# Substitutions in a minibinder against the Obg domain

The target is the Obg domain of the GTPase Obg from Dehalococcoides mccartyi.

Target sequence: MFDRVEINIKAGDGGSGKVSFRREKFVPYGGPDGGDGGDGGNVYLEADSGLYSLLNFKHKRVHKASNGEGGMGSRCTGHNGADLVIKVPVGTVATILEENGQKRVLADLAADGDRTLVAHGGQGGLGNTHFVSSTNQAPMLAQKGQPGGEYDLILELKLI

Starting binder sequence: QAARDAYLASQMNPEELKIKLIELLLMVRFYERKGKFDKAAEVRRRFENYRDAGGMDVTDEEVNDKFVLPLQ

Predicted structure:
């Protein structure tokens, strides 16, 4: 007999880079100063010997790590998003349900403190300062942050 | 003017040219969204000049999925 739940997990998206330019007194045109976006947070599973069931997951289906913040002016990088650590009982087996309908065992969390990465946070995007070249001294674009990983998981725990 | 755009496109490596084409398309969409259609048409003519002289094009997916517009 197994206790079984399905959950959706989403790593944080990266923040986008910034399009901005320095503003200086008596200078009608400032150079680019847009900073990069921060990385999105990762999602992990971690076995916790103090947990004995998957019941808590039956009430909350969606688990999401924090997004990275967007870039700022003055070449300031946005803050990274916080990671999400999802605690499960020792002996939980996690399986990813892939888009093609196939299932892939991700981890067997057999010992207290076992941790596995489920989804990578998205990389932050580059600010406009990255795109300066001899032919473009004032770039009017920045790179978008990358999306974080998103997966449906099946969590299974064997009962007696 | 078209001759200047063609000259500048000839001075760019493929990566520089692709970034320039993307920037110009983003600016076209920016001006269209603000209702400034005369400016959008001017920037679209510049896009076409760089594209034609450089022998390179970009898709809407390449533009929309990877880059942001300037903030107001």
């Amino acid at each position: 007999m197994f206790d079984r739940v399905e959950i959706n997990i989403k790593a944080g998206d990266g923040g986008s880079g910034k399009v901005s330019f320095r503003r200086e007194k008596f200078v009608p045109y400032g150079g680019p100063d847009g900073g990069d976006g921060g990385d999105g947070g990762n999602v992990y599973l971690e076995a916790d010997s103090g947990l004995y069931s998957l019941l808590n997951f039956k009430h909350k289906r969606v688990h999401k790590a924090s997004n990275g913040e967007g870039g700022m002016g003055s070449r300031c990088t946005g803050h990274n998003g916080a990671d999400l650590v999802i605690k499960v009982p020792v002996g939980t087996v996690a399986t990813i349900l892939e888009e093609n309908g196939q299932k892939r065992v991700l981890a067997d969390l057999a010992a207290d403190g076992d941790r596995t990465l489920v989804a990578h946070g998205g990389q932050g995007g580059l600010g406009n300062t990255h795109f300066v070249s001899s032919t473009n001294q004032a770039p009017m674009l920045a790179q978008k942050g990358q999306p974080g990983g998103e997966y449906d998981l099946i969590l299974e725990l064997k009962l007696i | 003017q078209a001759a200047r755009d063609a000259y500048l496109a000839s001075q760019m490596n493929p990566e520089e040219l692709k970034i320039k084409l993307i920037e110009l398309l983003l600016m076209v969409r920016f001006y269209e969204r603000k209702g400034k259609f005369d400016k959008a048409a001017e920037v679209r003519r510049r896009f076409e000049n760089y594209r034609d002289a450089g022998g390179m094009d970009v898709t809407d997916e390449e533009v929309n999925d990877k880059f942001v517009l300037p903030l107001q």

All structures here are computed, so every effect on binding is a prediction rather than a measurement.

## I19G+E23M

For I19G+E23M, predicted binding is weakened relative to the template, meaning the best design so far, initially the starting binder. In the binder's second helix, I19 rests against target F131 and L141, while E23 hydrogen-bonds to target N136 and the M140 backbone. Glycine removes the hydrophobic side chain, and methionine cannot replace the carboxylate's hydrogen bonds. The design has no reliable modelled placement, and either substitution could be responsible.

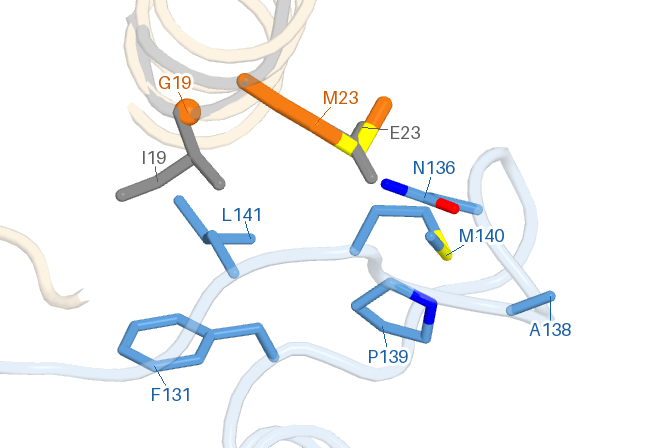
I19G+E23M laid onto the template's pose near target F131, N136, M140 and L141, with old side chains gray, new ones orange and target residues blue. These views use one predicted model apiece and draw its polar contacts as dashes; only those that persist from model to model count as bonds in the text.

## M12F+E23G

Following M12F+E23G, predicted binding to the target is reduced. Binder M12, in a loop, contacts target T135 in the template. The design puts a rigid ring there and removes the hydrogen-bonding side chain of binder E23. Its position on the target is uncertain, and the two effects cannot be separated.

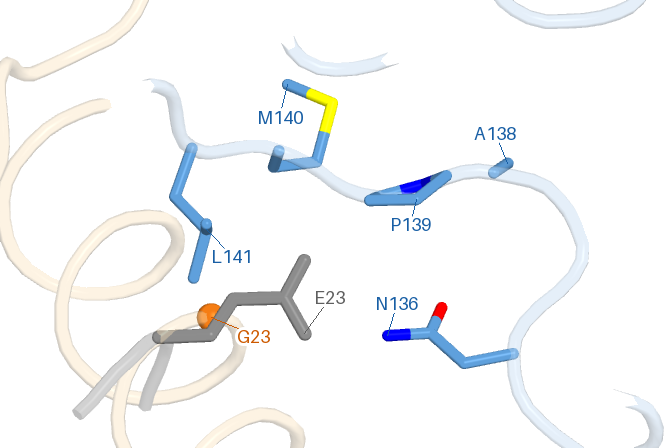
E23G with target N136, M140 and L141.

## D38E+N64D

The predicted affinity of D38E+N64D shows no real departure from the template, which is retained. Binder position 38, in the third helix, has no lasting target contact with either acid. Position 64, in the fourth, hydrogen-bonds to target K144 through its backbone before and after, which may explain why the swap is tolerated.

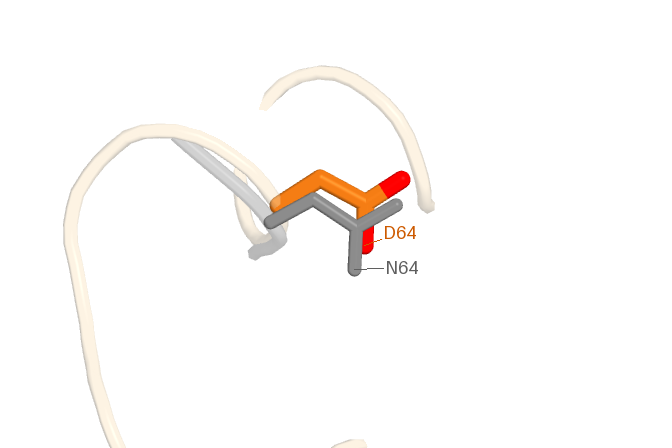
N64D, with no target residue near enough to be drawn.

## N64Y+F67W

The predicted effect of N64Y+F67W is that binding gets weaker. In the template, F67 on the binder's strand lies against target F131 and L141, and the N64 backbone bonds to target K144. Both replacements are bulkier, and no dependable complex emerges. Crowding is plausible, but cannot be assigned to either position.

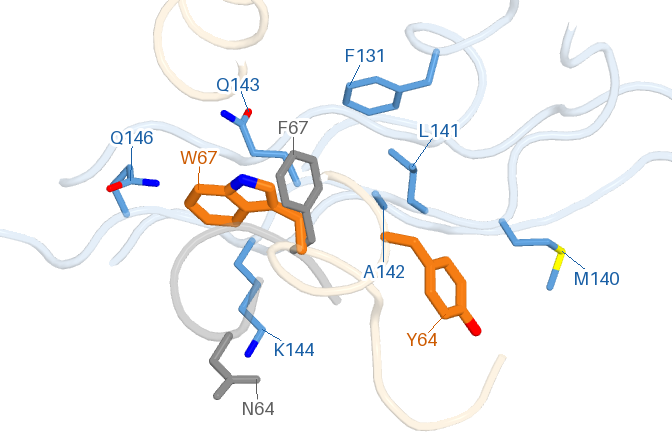
N64Y+F67W with target F131, L141, Q143 and K144.

## E16R+E23I

With E16R+E23I, the binder is predicted to underperform the template. Binder E16, in the second helix, only grazes target S133, S134 and T135, and arginine reverses its charge. Isoleucine at 23 cannot supply glutamate's hydrogen bonds to target N136 and M140. That seems the likelier cost, although neither substitution is isolated and the new contacts are unresolved.

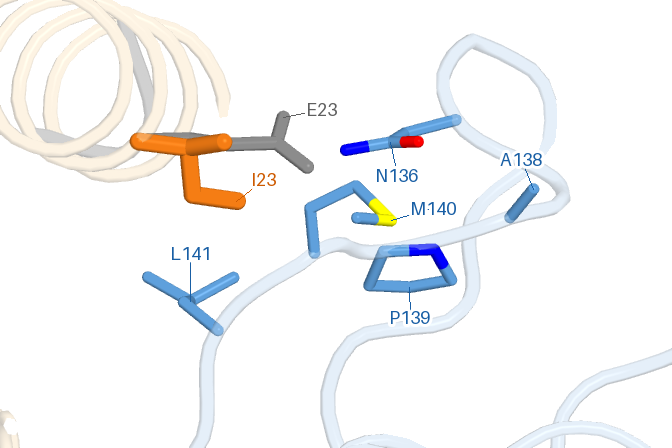
E23I laid onto the template's pose near target N136, M140 and L141.

## E16Q+F67D

The modelling suggests that E16Q+F67D leaves affinity for the target lower. Glutamine neutralizes a binder residue at the rim of the interface, while aspartate replaces the ring lying against target F131 and L141 with a short, charged group. The design cannot be placed with confidence.

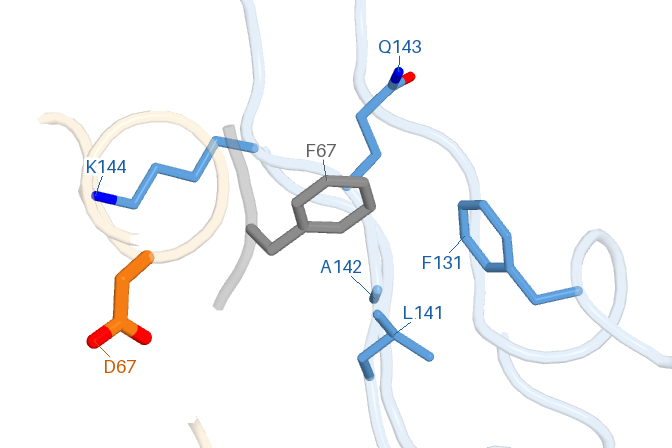
F67D from E16Q+F67D, laid onto the template's pose near target F131 and L141.

## F67D

For F67D alone, predicted binding is weakened relative to the template, again without a trustworthy pose. This substitution is therefore enough to cause a decline without E16Q. Target F131 and L141 presumably lose a hydrophobic partner and offer little to compensate a carboxylate for leaving water.

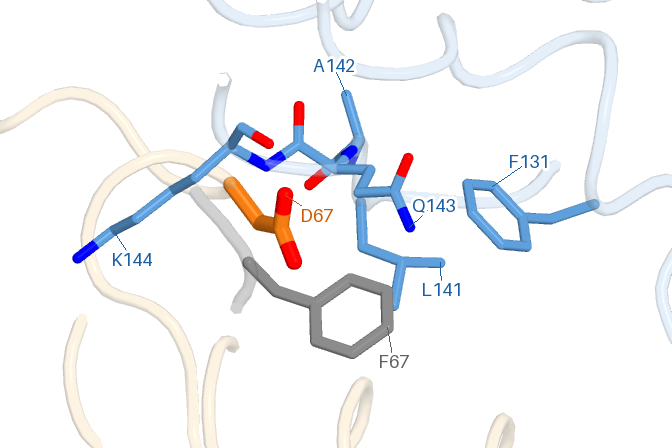
F67D laid onto the template's pose near target F131, L141 and Q143.

## M12H+E23S

Following M12H+E23S, computed binding is reduced. Histidine makes the binder's contact point with target T135 more polar. Serine can form hydrogen bonds, but may be too short to reach target N136 and the M140 backbone as glutamate does. The bound arrangement is uncertain, and either change may contribute.

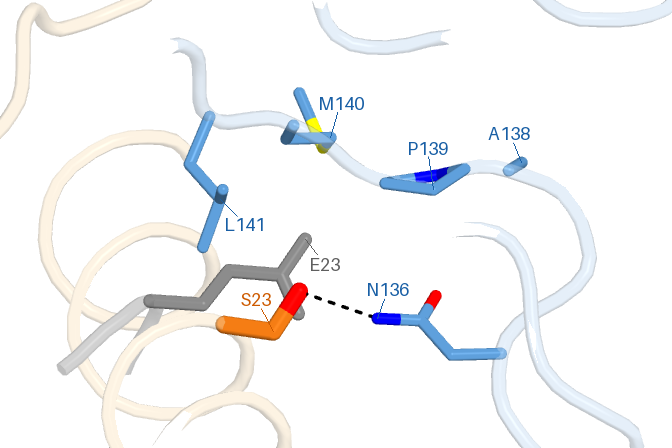
E23S with target N136, M140 and L141.

## D65L+F67Y

The predicted affinity of D65L+F67Y stays about level with the template, and neither substitution is carried forward. Binder position 65, in the fourth helix, only brushes target K144 as either aspartate or leucine. Tyrosine at 67 keeps the ring contacts with target F131 and L141 and also reaches Q143, with no evident net benefit.

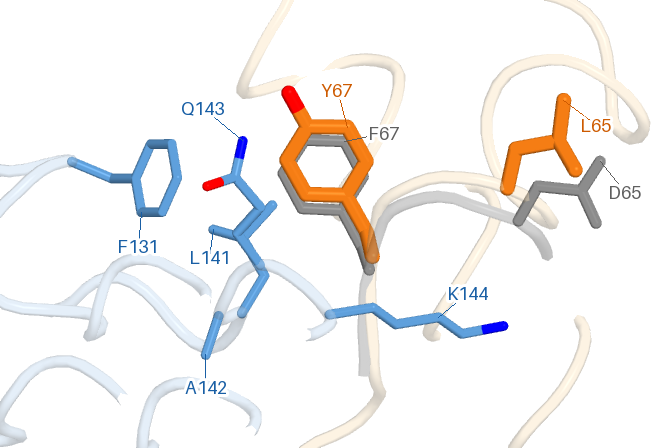
D65L+F67Y with target F131, L141, Q143 and K144.

## E23R

The expected effect of E23R is that binding gets weaker. A long, positive hydrogen-bond donor replaces the binder's acceptor for target N136 and the M140 backbone, and no convincing pose results. This single substitution shows that position 23 matters by itself. Together with the paired designs carrying methionine, glycine, isoleucine or serine, it suggests that the site needs both glutamate's reach and its acceptor oxygens.

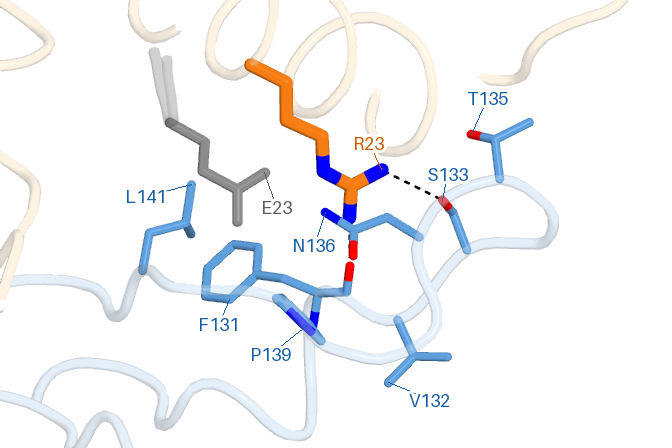
E23R with target F131, T135, N136 and L141.

## F67Y

With F67Y alone, the binder is predicted to perform much like the template, so the starting sequence stays. Tyrosine lies against target F131 and L141 just as phenylalanine does. The shared ring appears to do the work on this patch, with the hydroxyl adding little.

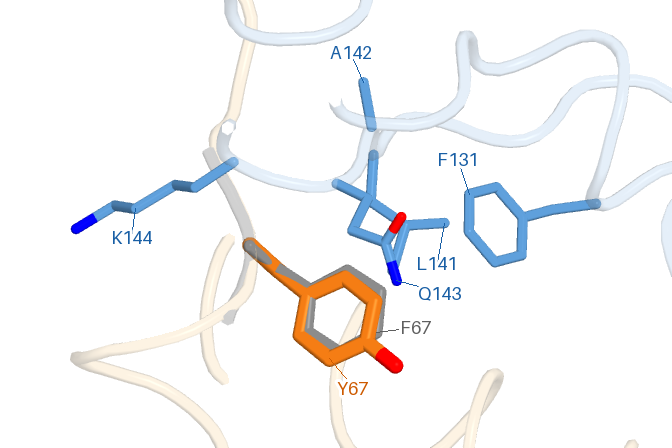
F67Y with target F131, L141 and Q143.

## F67E+V68T

It would seem that F67E+V68T leaves predicted affinity lower. In the template, binder V68 pairs its backbone with target A142 and contacts A142 and K144. Threonine keeps the branched shape but adds polarity, while glutamate replaces the ring beside target F131 and L141 with a charge. No reliable pose emerges. The F67D result points toward glutamate as a cause, without clearing V68T.

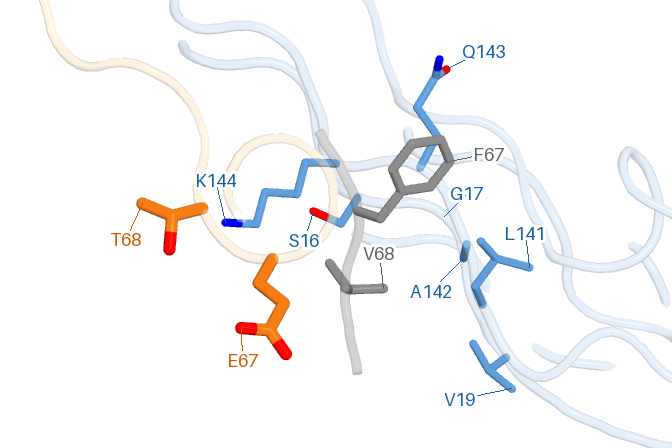
F67E+V68T laid onto the template's pose near target V19, L141, A142 and K144.

## K66F

For K66F, predicted binding is greatly improved, and this design becomes the template. Binder K66, on the strand, pairs its backbone with target K144 in the starting complex. F66 instead settles against target F131, L141 and Q143, and binder D65 takes over the pairing with K144.

Binder F67 leaves target F131 and L141 for S16 and V19, and now makes the backbone bond to target A142 previously made by binder V68. Binder E23 also stops packing against target M140. The strand appears to slip by one residue. Because neighboring strand side chains point opposite ways, this gives each face an aromatic ring against the target, which plausibly explains the large gain.

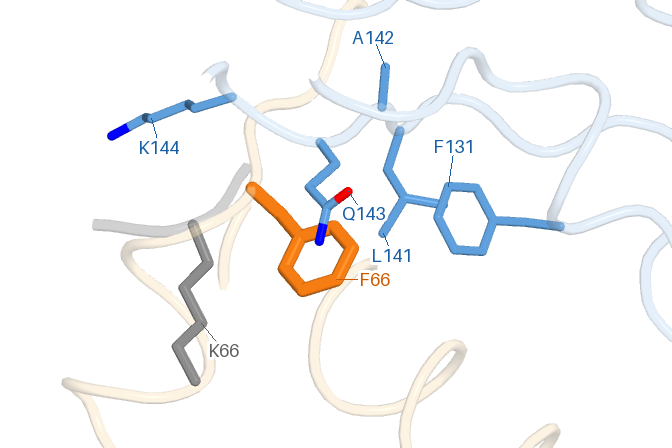
K66F with target F131, L141, Q143 and K144.

## F67Y+L69V

Following F67Y+L69V, predicted binding is enhanced, and both substitutions join K66F in the template. Binder Y67 keeps the backbone pairing with target A142 and the packing against V19, A142 and K144. It trades contacts with target S16 and Q143 for G17, and adds hydrogen bonds to the G17 and V19 backbones. In the following binder loop, V69 touches target V19 and pairs with the M140 backbone, as leucine did.

The new hydrogen bonds are a plausible source of the gain, though L69V may contribute. F67Y makes little difference in the starting binder, but here its ring faces a loop that offers the hydroxyl polar partners.

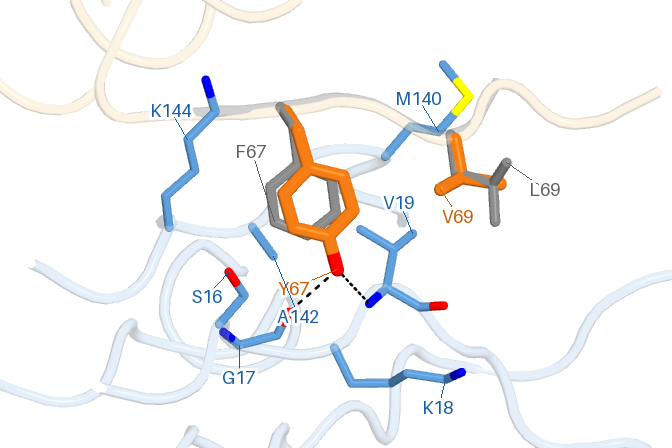
F67Y+L69V with target G17, V19, M140 and A142.

## Y67E

The predicted affinity of Y67E shows a decline from the template, so tyrosine stays. Binder E67 retains the backbone pairing with target A142, but loses the ring's packing and the hydrogen bonds to target G17 and V19. Strand pairing thus seems to supply only part of this position's contribution.

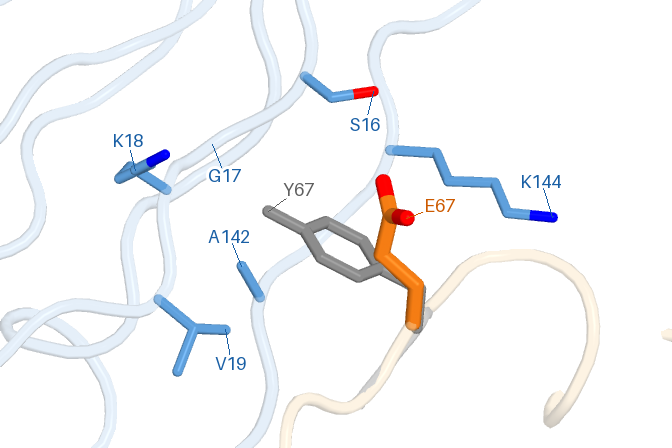
Y67E with target G17, V19, A142 and K144.

## D65K

The expected effect of D65K is that binding gets neither clearly stronger nor weaker, and the template is kept. Both binder residues pair with target K144 backbone to backbone. That bond does not require a particular side chain, which probably explains why reversing the charge is tolerated.

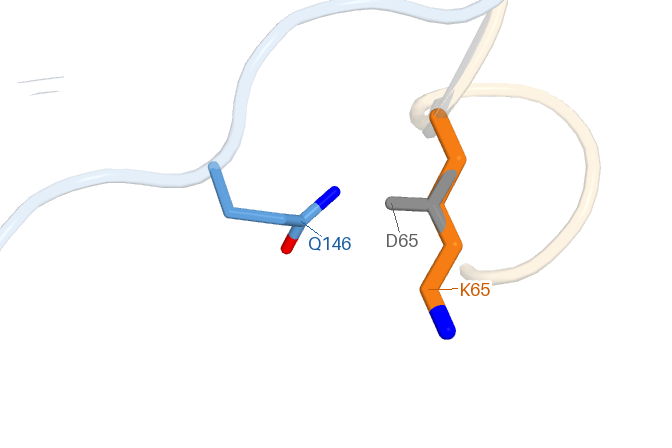
D65K with target Q146.

## K66F+F67Y+L69V

The best design overall carries K66F+F67Y+L69V. It is predicted to bind far better than the starting binder, and its interface is modelled with confidence.

Final binder sequence: QAARDAYLASQMNPEELKIKLIELLLMVRFYERKGKFDKAAEVRRRFENYRDAGGMDVTDEEVNDFYVVPLQ

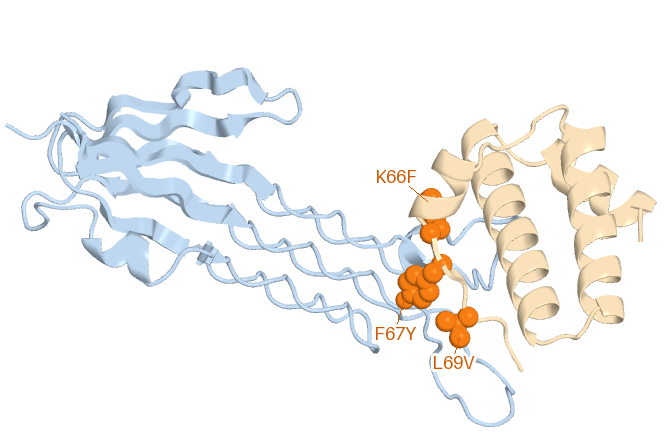
The whole final complex, with the target pale blue, the binder pale orange and the K66F+F67Y+L69V side chains as orange spheres.

## What the target wants from a binder

The predictions favor hydrophobic cover for target F131 and L141, supplied by binder F66 and I19, with I22 and V68 also against L141. They favor glutamate at binder position 23, hydrogen-bonded to target N136 and the M140 backbone. With F66 present, the favored design pairs the backbones of binder 65, 67 and 69 with target K144, A142 and M140. Tyrosine at 67 then offers a ring and a hydroxyl to target G17 and V19, while a small hydrophobic residue at 69 also meets V19.

The predictions disfavor replacing binder E23, or placing an acid at 67 in either strand alignment. N64Y+F67W is also disfavored as a pair. Binder positions 38 and 65, whose side chains make little target contact, tolerate the substitutions tried but show no predicted gain.